# Fitting a nanobody to a NifX-family protein

The surface this nanobody covers runs from a glycine-containing loop across a few strands to a helix, mixing acidic side chains with aromatic and aliphatic ones. It belongs to a predicted Fe-Mo cluster-binding protein of the NifX family from Clostridium, possibly a single domain of it.

Target sequence: MSYRIAVGSGDGVFVDQHFATALQFLIYEVNGEEYDFIESRSNRIDCECSEYHKNKFSPLTEKINDCRAVLVGRIGPGAQNALKEQGIDSYDIQESIDVALEKLIDYYNKTDSKLKI

Starting nanobody: QVQLQESGGGLVQPGGSLRLSCAASGFTVSNAQLYWVRQAPEKGLEWVSTIIGEDSLTYYADSVKGRFTVSRDNAKNTLYLQMNSLKPEDAAQYYCAKLRGSIRDPPNDYRGQGTQVTVSS

This is the structural model for those sequences.
């Protein structure tokens, strides 16, 4: 079963963006040990016509609500809590996208197999 | 097998232009995440430019923004770097590289041999 990881990157090489100010997220689909870039998602808010915002992070968390996790260079506790409420793991890491994805995918593969009997 | 081969380097004067090529095999450049990096003598690798996906999302280092343009020709399976207004600090060995796409693969296996750009006054 596949899942998605959002990456906050300003150069397409390093995980280096603040979650709250990242201009876009790069979205990767993970399947076992393989991953592919799917798309970028802009964090520019084009419309304020929704009444269902629960907090100041809702526009950002909703952009990635189909992701299992988000990788960013920096993230504060408020944003981490907002993501957790949406079931999205958050990790701050200052590595290349390559290394960051490897570390997280390895971690998930290890923890997912521990849930099997 | 993924292979990358850079070409098009050479000697130019300051203010000159070069177009680097990166011929790819073993994968399709049209939907890949590809980079140009460079290394001057006795320095580490410096990221230059990125191109990602079929919509050609592009990024540039501040030191080259406005002077360099990354592109690709999907029919030839080739990545390009058009370098204009070259400066002495642009002199380096230039490499193209690919994001691996599997955590089984070593992170450094998807880079070519490089092509030398020399800028002299």
């Amino acid at each position: 079963m596949s899942y998605r990881i959002a990456v906050g990157s300003g150069d397409g090489v390093f995980v280096d963006q603040h979650f709250a100010t990242a201009l876009q997220f790069l979205i990767y689909e993970v399947n076992g040990e393989e991953y592919d870039f799917i798309e970028s998602r802009s964090n520019r808010i084009d419309c304020e016509c929704s009444e269902y915002h629960k907090n100041k992070f809702s526009p950002l968390t909703e952009k990635i609500n189909d992701c299992r996790a988000v990788l960013v260079g920096r993230i504060g506790p408020g944003a981490q809590n907002a993501l957790k409420e949406q079931g999205i793991d958050s990790y701050d890491i200052q590595e290349s996208i390559d290394v960051a994805l490897e570390k997280l995918i390895d971690y998930y593969n290890k923890t997912d197999s521990k849930l099997k009997i | 097998q993924v292979q990358l081969q850079e070409s098009g380097g050479g000697l130019v004067q300051p203010g000159g232009s070069l177009r680097l090529s990166c011929a790819a095999s073993g994968f399709t450049v049209s939907n890949a995440q590809l980079y140009w990096v460079r290394q001057a003598p006795e320095k580490g690798l410096e990221w230059v430019s990125t191109i990602i996906g079929e919509d050609s999302l592009t990024y540039y280092a501040d030191s080259v923004k406005g002077r360099f343009t990354v592109s690709r020709d999907n029919a030839k399976n080739t990545l390009y770097l058009q370098m204009n207004s070259l400066k002495p600090e642009d002199a380096a060995q230039y490499y193209c590289a690919k994001l691996r796409g599997s955590i089984r693969d070593p992170p450094n296996d998807y880079r070519g041999q490089g092509t030398q750009v020399t800028v002299s006054s």

Every structure and outcome here comes from computation, not measurement. Numbering is sequential along each chain, and each variant is built on the best design so far.

## I52Q/I103V/P107E

Problem: Binder I52, in CDR2, rests against target F37. In CDR3, binder I103 touches target E33, E102, I105 and D106, while binder P107 has no steady partner. Does I52Q/I103V/P107E favour binding or disfavour it?

Solution: The prediction strongly disfavours it, and no reliable pose emerges. Reduced hydrophobic contact and added negative charge are both plausible causes.

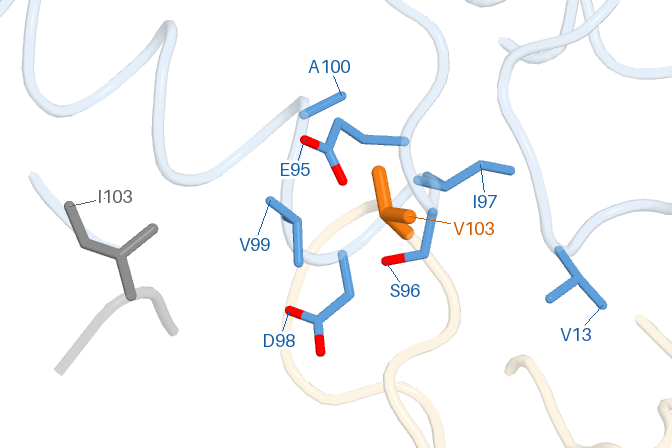
I103V overlaid on the earlier pose, with the old side chain gray, the new one orange, and target residues including I97, D98 and V99 blue. Throughout, dashed lines are the polar contacts of just the one model drawn; the description keeps to bonds found in a majority of the models.

## T50D/Y59F

Problem: In CDR2, binder T50 hydrogen-bonds to target D11's backbone. Binder Y59 covers the target's G10–G12 loop and hydrogen-bonds to its Q24. Does T50D/Y59F make a worse binder?

Solution: Yes, predicted binding is far worse, and the nanobody cannot be placed with confidence. An aspartate beside target D11 may be repelled.

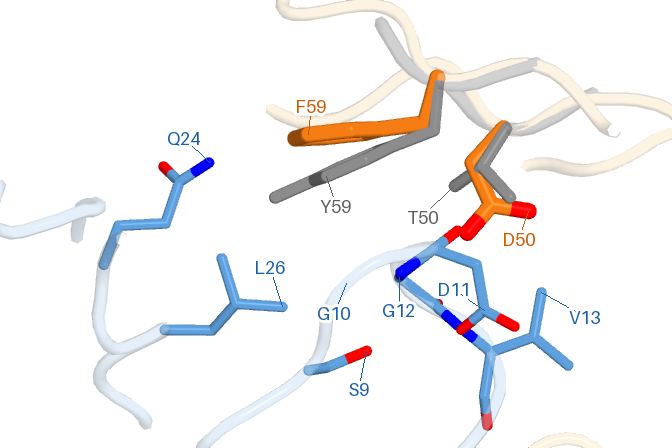
T50D/Y59F overlaid on the earlier pose, near target D11, G12 and Q24.

## Y35E/I103F

Problem: Binder Y35, in CDR1, hydrogen-bonds to the target's G12 backbone and touches its V13. Binder I103 lies against the target helix. What is the outcome of Y35E/I103F?

Solution: A large predicted reduction in binding, with no dependable pose. Glutamate may replace the tyrosine ring poorly, or phenylalanine may crowd the helix.

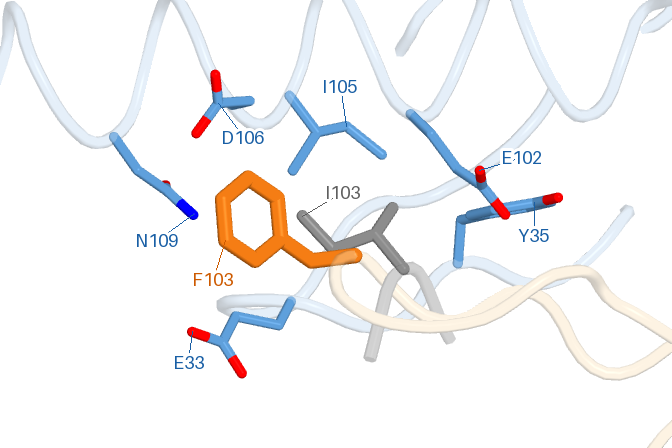
I103F beside target E33, Y35, E102 and I105.

## Q33S/Y59Q/P107Y

Problem: Binder Q33, in CDR1, hydrogen-bonds to target G12 and Y28. Binder Y59 covers the target loop, and binder P107 makes no lasting contact. Should Q33S/Y59Q/P107Y go into affinity maturation?

Solution: No; it severely undermines predicted binding and leaves the pose uncertain. Losing the ring over the loop could matter, but the edits cannot be separated.

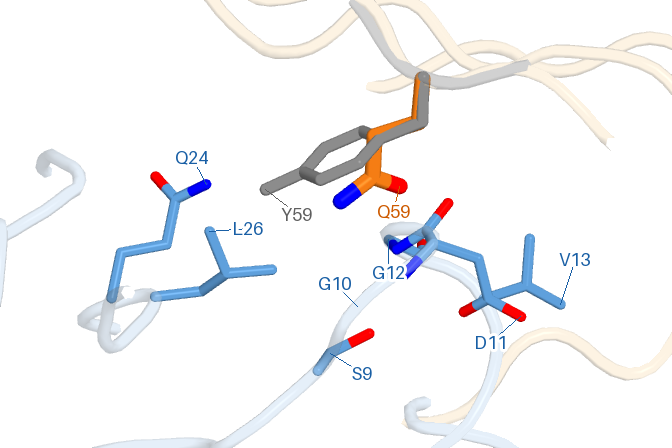
Y59Q overlaid on the earlier pose, near target G10, D11, G12 and Q24.

## I52T/L99R

Problem: Binder I52 touches target F37, and binder L99, in CDR3, sits against target Y35 and D98. Does I52T/L99R help or hurt?

Solution: It hurts predicted binding badly, and no convincing complex forms. Arginine may be too large here despite the nearby acid, or threonine too polar for target F37.

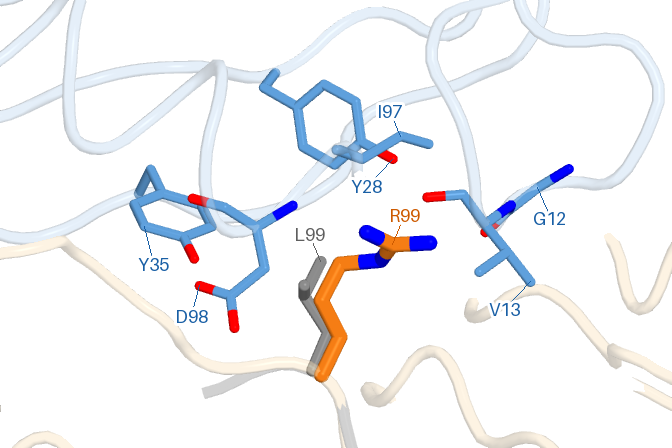
L99R overlaid on the earlier pose, among target Y28, Y35 and D98.

## Y59F/G101N

Problem: Binder Y59 hydrogen-bonds to target Q24, and binder G101, in CDR3, pairs backbone to backbone with target Y35. With Y59F/G101N, would the nanobody hold on more firmly?

Solution: Yes, more firmly in the model, and both edits carry forward. Binder F59 still covers the loop and touches target Q24, so the hydroxyl appears dispensable. Binder N101 keeps the backbone pairing. These contacts do not explain the gain, though they cast suspicion on T50D in the earlier pair.

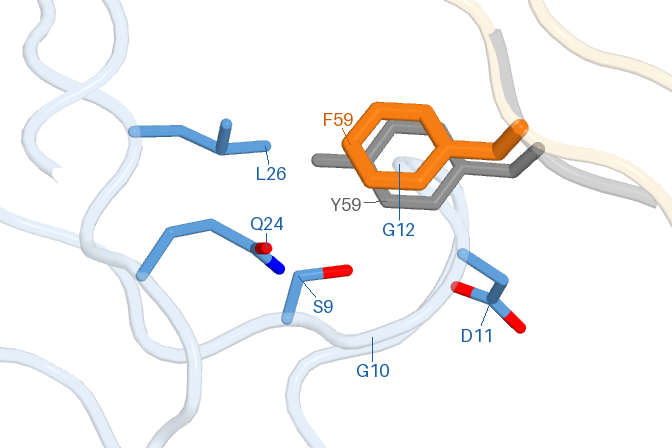
Y59F beside target G10, D11, G12 and Q24.

## Y35S/P107H

Problem: Binder Y35 engages target G12 and V13, while binder P107 only grazes target D98. Does Y35S/P107H favour binding or disfavour it?

Solution: The model disfavours it heavily. Binder H107 gains hydrogen bonds to target D98 and E102, but binder S35 loses the bond to the loop and scarcely reaches target V13. Serine is probably too short.

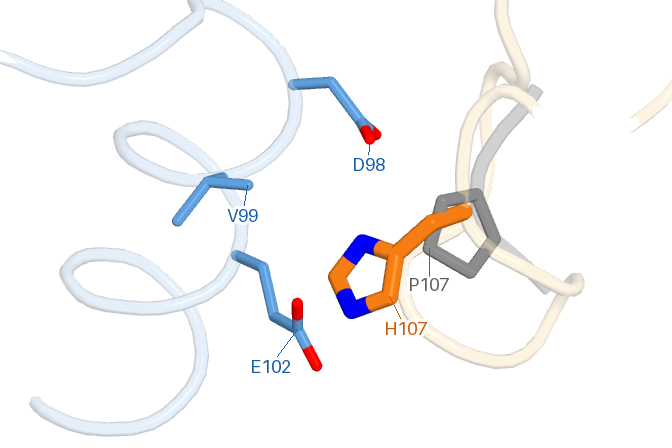
P107H with target D98, V99 and E102.

## N101Y/R104A

Problem: Binder N101 pairs with target Y35's backbone, and binder R104, in CDR3, forms a salt bridge with target E33. Is N101Y/R104A worse than the best design so far?

Solution: Yes, it is predicted to bind far worse. Binder Y101 keeps the pairing, while binder A104 merely brushes target E33. The lost salt bridge is a likely cause, though tyrosine's bulk may contribute.

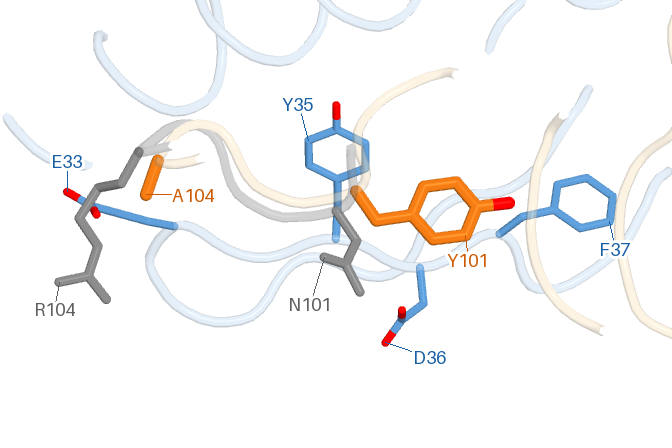
N101Y/R104A with target E33, Y35, D36 and F37.

## L99Q/N108D

Problem: Binder L99 leans on target D98, to which binder N108, in CDR3, hydrogen-bonds through its backbone. What does L99Q/N108D do to binding?

Solution: Predicted binding falls sharply. Binder Q99 still touches target D98 and binder L57 now meets target F37, but binder D108 has no steady contact. Repulsion between the two aspartates may be responsible.

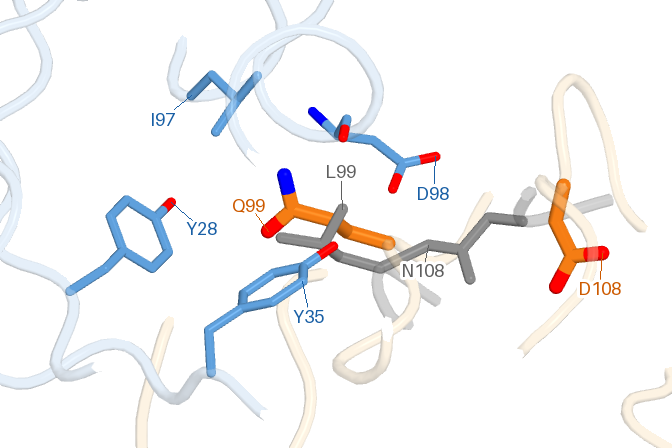
L99Q/N108D with target Y28, Y35, I97 and D98.

## Q33T/I52L/S102H

Problem: Binder Q33 bonds to target G12 and Y28, and binder I52 touches target F37. Binder S102, in CDR3, skims target E33, E34 and Y35. Does Q33T/I52L/S102H belong in affinity maturation?

Solution: Yes; it boosts predicted binding, and all three edits are kept. Binder H102 settles against target E33 and E34, and binder L52 retains target F37. Binder T33 loses the glutamine's hydrogen bonds, and binder Y35 loses its bond to the loop. Histidine's broader contact may outweigh these losses, though no variant isolates it.

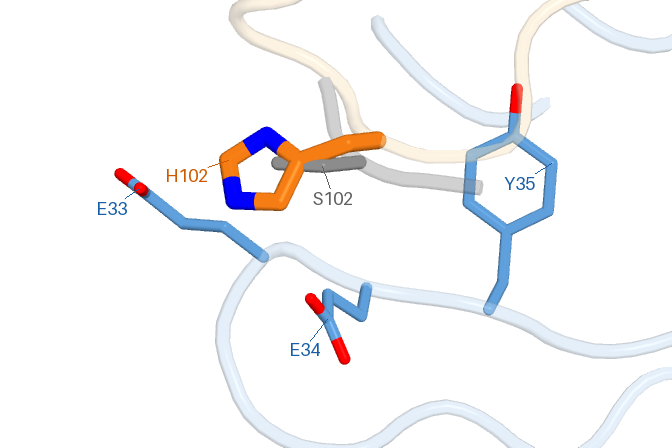
S102H beside target E33, E34 and Y35.

## F59N/H102W

Problem: Binder F59 covers target G10–G12, and binder H102 lies against target E33 and E34. Does F59N/H102W help or hurt?

Solution: It hurts greatly in the prediction, which yields no trustworthy pose. Asparagine lacks a ring to cover the loop, and tryptophan may be oversized.

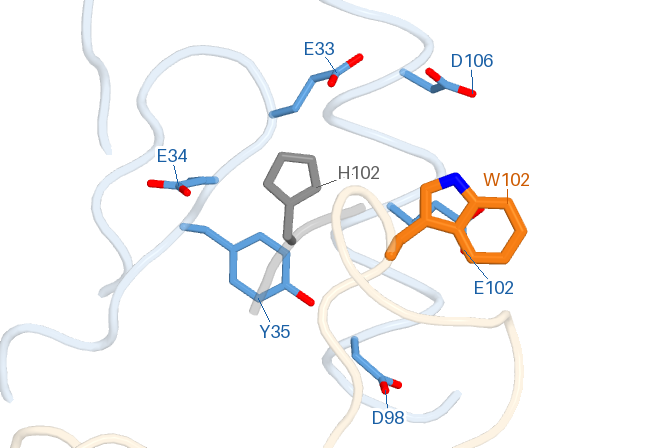
H102W overlaid on the earlier pose, near target E33, E34 and Y35.

## F59Y/I103K

Problem: Binder F59 lies over the target loop. Binder I103 pairs with target E33's backbone and nestles against target Y35, E102 and I105. Would F59Y/I103K give a firmer hold?

Solution: No, the modelled hold is much weaker. Binder Y59 touches target D11 and G12. Binder K103 gains a salt bridge to target D106 but gives up the backbone bond and most of the packing, and binder R104 loses its bridge to target E33. Since tyrosine served in the starting design, lysine is the likelier culprit.

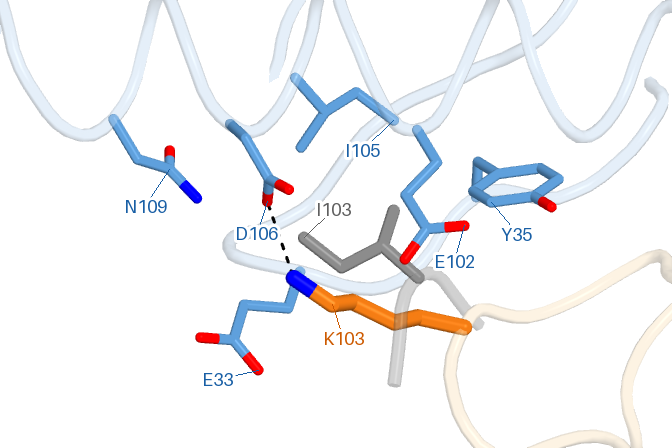
I103K among target E33, Y35, I105 and D106.

## L57I/L99Q/N108D

Problem: Binder L57, in CDR2, lightly touches target L26, F37 and S40. Binder L99 rests on target D98, and binder N108 now has no steady partner. Does L57I/L99Q/N108D favour binding or disfavour it?

Solution: The prediction disfavours it. Binder I57 meets target S40 and binder Q99 hydrogen-bonds to target Y28 and D98, but binder R100 loses its salt bridge to that aspartate. Binder D108 stays unpaired, and its charge may be unwelcome near this acidic surface.

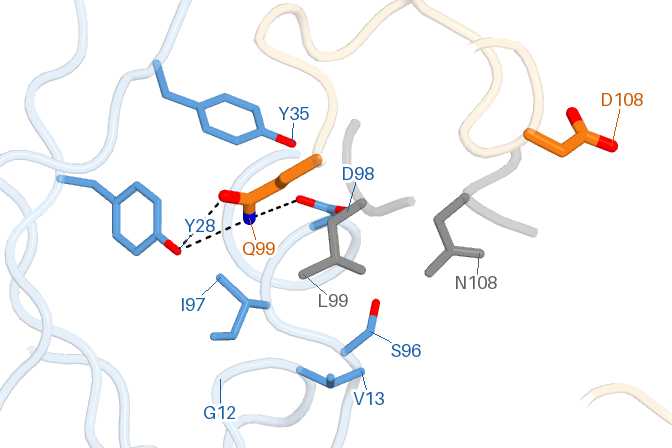
L99Q/N108D with target Y28, Y35 and D98.

## R100N/N101F

Problem: Binder R100, in CDR3, forms salt bridges with target D98 and E102, and binder N101 pairs with target Y35. Does R100N/N101F leave a worse binder?

Solution: Yes, far worse by prediction, with no settled pose. Removing a positive charge between two acids is probably costly, although phenylalanine may share the blame.

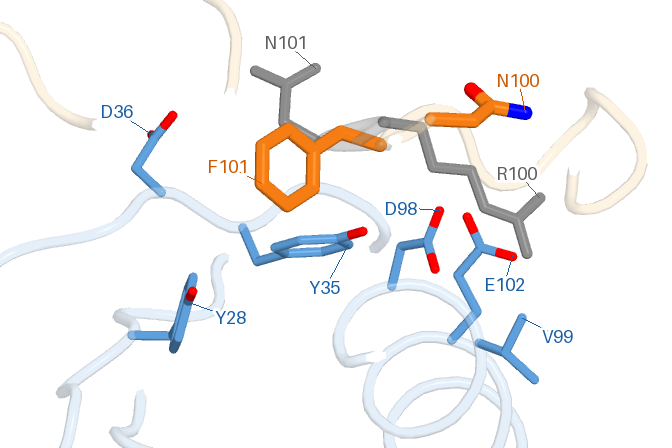
R100N/N101F with target Y35, D36, D98 and E102.

## L99Q/P106D

Problem: Binder L99 touches target D98, while binder P106, in CDR3, makes no lasting contact. What is the binding outcome of L99Q/P106D?

Solution: A predicted improvement, and both edits carry forward. Binder Q99 hydrogen-bonds to target Y28 and D98, and binder D106 has no steady partner. Binder Y35 regains its bond to target G12, though binder R100 loses its bridge to target D98. Glutamine seems to suit these polar neighbours. Both earlier L99Q variants included N108D, which may explain their losses, but P106D could also contribute here.

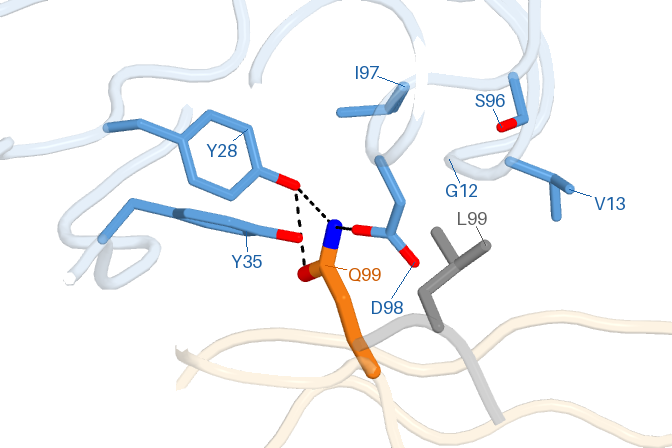
L99Q among target Y28, Y35, I97 and D98.

## Y35L/R100P

Problem: Binder Y35 bonds to target G12. Binder R100 hydrogen-bonds to target Y35 and D98 and forms a salt bridge with target E102. Should Y35L/R100P go into affinity maturation?

Solution: No; it is expected to undermine binding severely. Binder L35 still touches target V13 but loses the hydrogen bond. Binder P100 stays against target Y35 and D98 without the salt bridge, and binder Q99 loses target Y28. Packing alone apparently cannot replace these polar contacts.

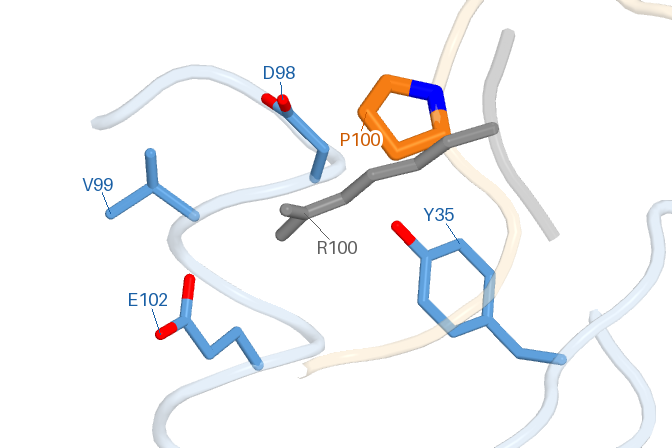
R100P with target Y35, D98, V99 and E102.

## Q99W/H102R

Problem: Binder Q99 bonds to target Y28 and D98, and binder H102 rests on target E33 and E34. Does Q99W/H102R help or hurt?

Solution: It hurts computed binding badly, and the pose becomes unreliable. Arginine's charge should suit the glutamates, so crowding by tryptophan is the more natural guess.

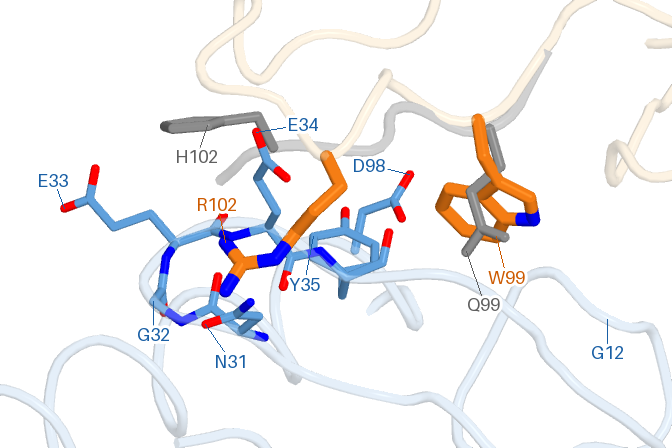
Q99W/H102R overlaid on the earlier pose, near target E33, E34, Y35 and D98.

## L52A/N101G/I103A

Problem: Binder L52 touches target L26 and F37, binder N101 bonds to target Y35 and D36, and binder I103 fits between target Y35 and the helix. Would L52A/N101G/I103A hold the target more firmly?

Solution: No, far less firmly in the model. The backbone pairings survive, but binder A52 loses target L26, binder G101 loses target D36, and binder A103 loses target Y35 and I105. The smaller side chains probably leave the interface underfilled.

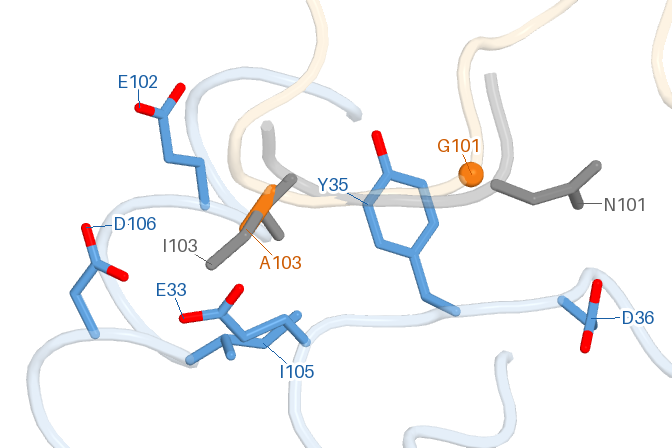
N101G/I103A with target E33, Y35, D36, E102 and I105.

## What this target wants from a binder

The best design overall carries Q33T/I52L/Y59F/L99Q/G101N/S102H/P106D. It has a confidently modelled interface and is predicted to bind far better than the starting nanobody.

Final sequence: QVQLQESGGGLVQPGGSLRLSCAASGFTVSNATLYWVRQAPEKGLEWVSTILGEDSLTFYADSVKGRFTVSRDNAKNTLYLQMNSLKPEDAAQYYCAKQRNHIRDDPNDYRGQGTQVTVSS

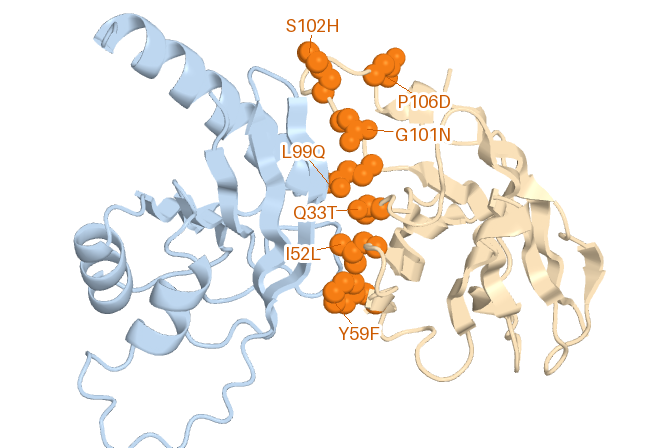
The final complex, with the target pale blue, the binder pale orange and side chains that differ from the start as orange spheres.

Because the edits come in groups, the preferences at single positions are inferences. At the target's G10–V13 loop, the predictions favour aromatic cover from binder Y35, W47 and F59, with binder Y35 and T50 hydrogen-bonding to the loop's backbone. Target L26 and F37 suit an aliphatic residue such as binder L52.

CDR3 carries the rest. The predictions favour glutamine at binder position 99, between target Y28 and D98, and arginines at binder positions 100 and 104 to meet the acidic target residues E33, E102 and D106. Binder N101 and I103 pair with the target's backbone at Y35 and E33, with the asparagine also reaching target D36 and the isoleucine filling the space beside target I105. Between them, binder H102 rests on target E33 and E34.

The predictions argue against acids at binder positions 50 and 108, very large side chains at 99, and removing the rings at 35 and 59. They also discourage replacing either arginine or binder I103, even where the replacement offers a new salt bridge.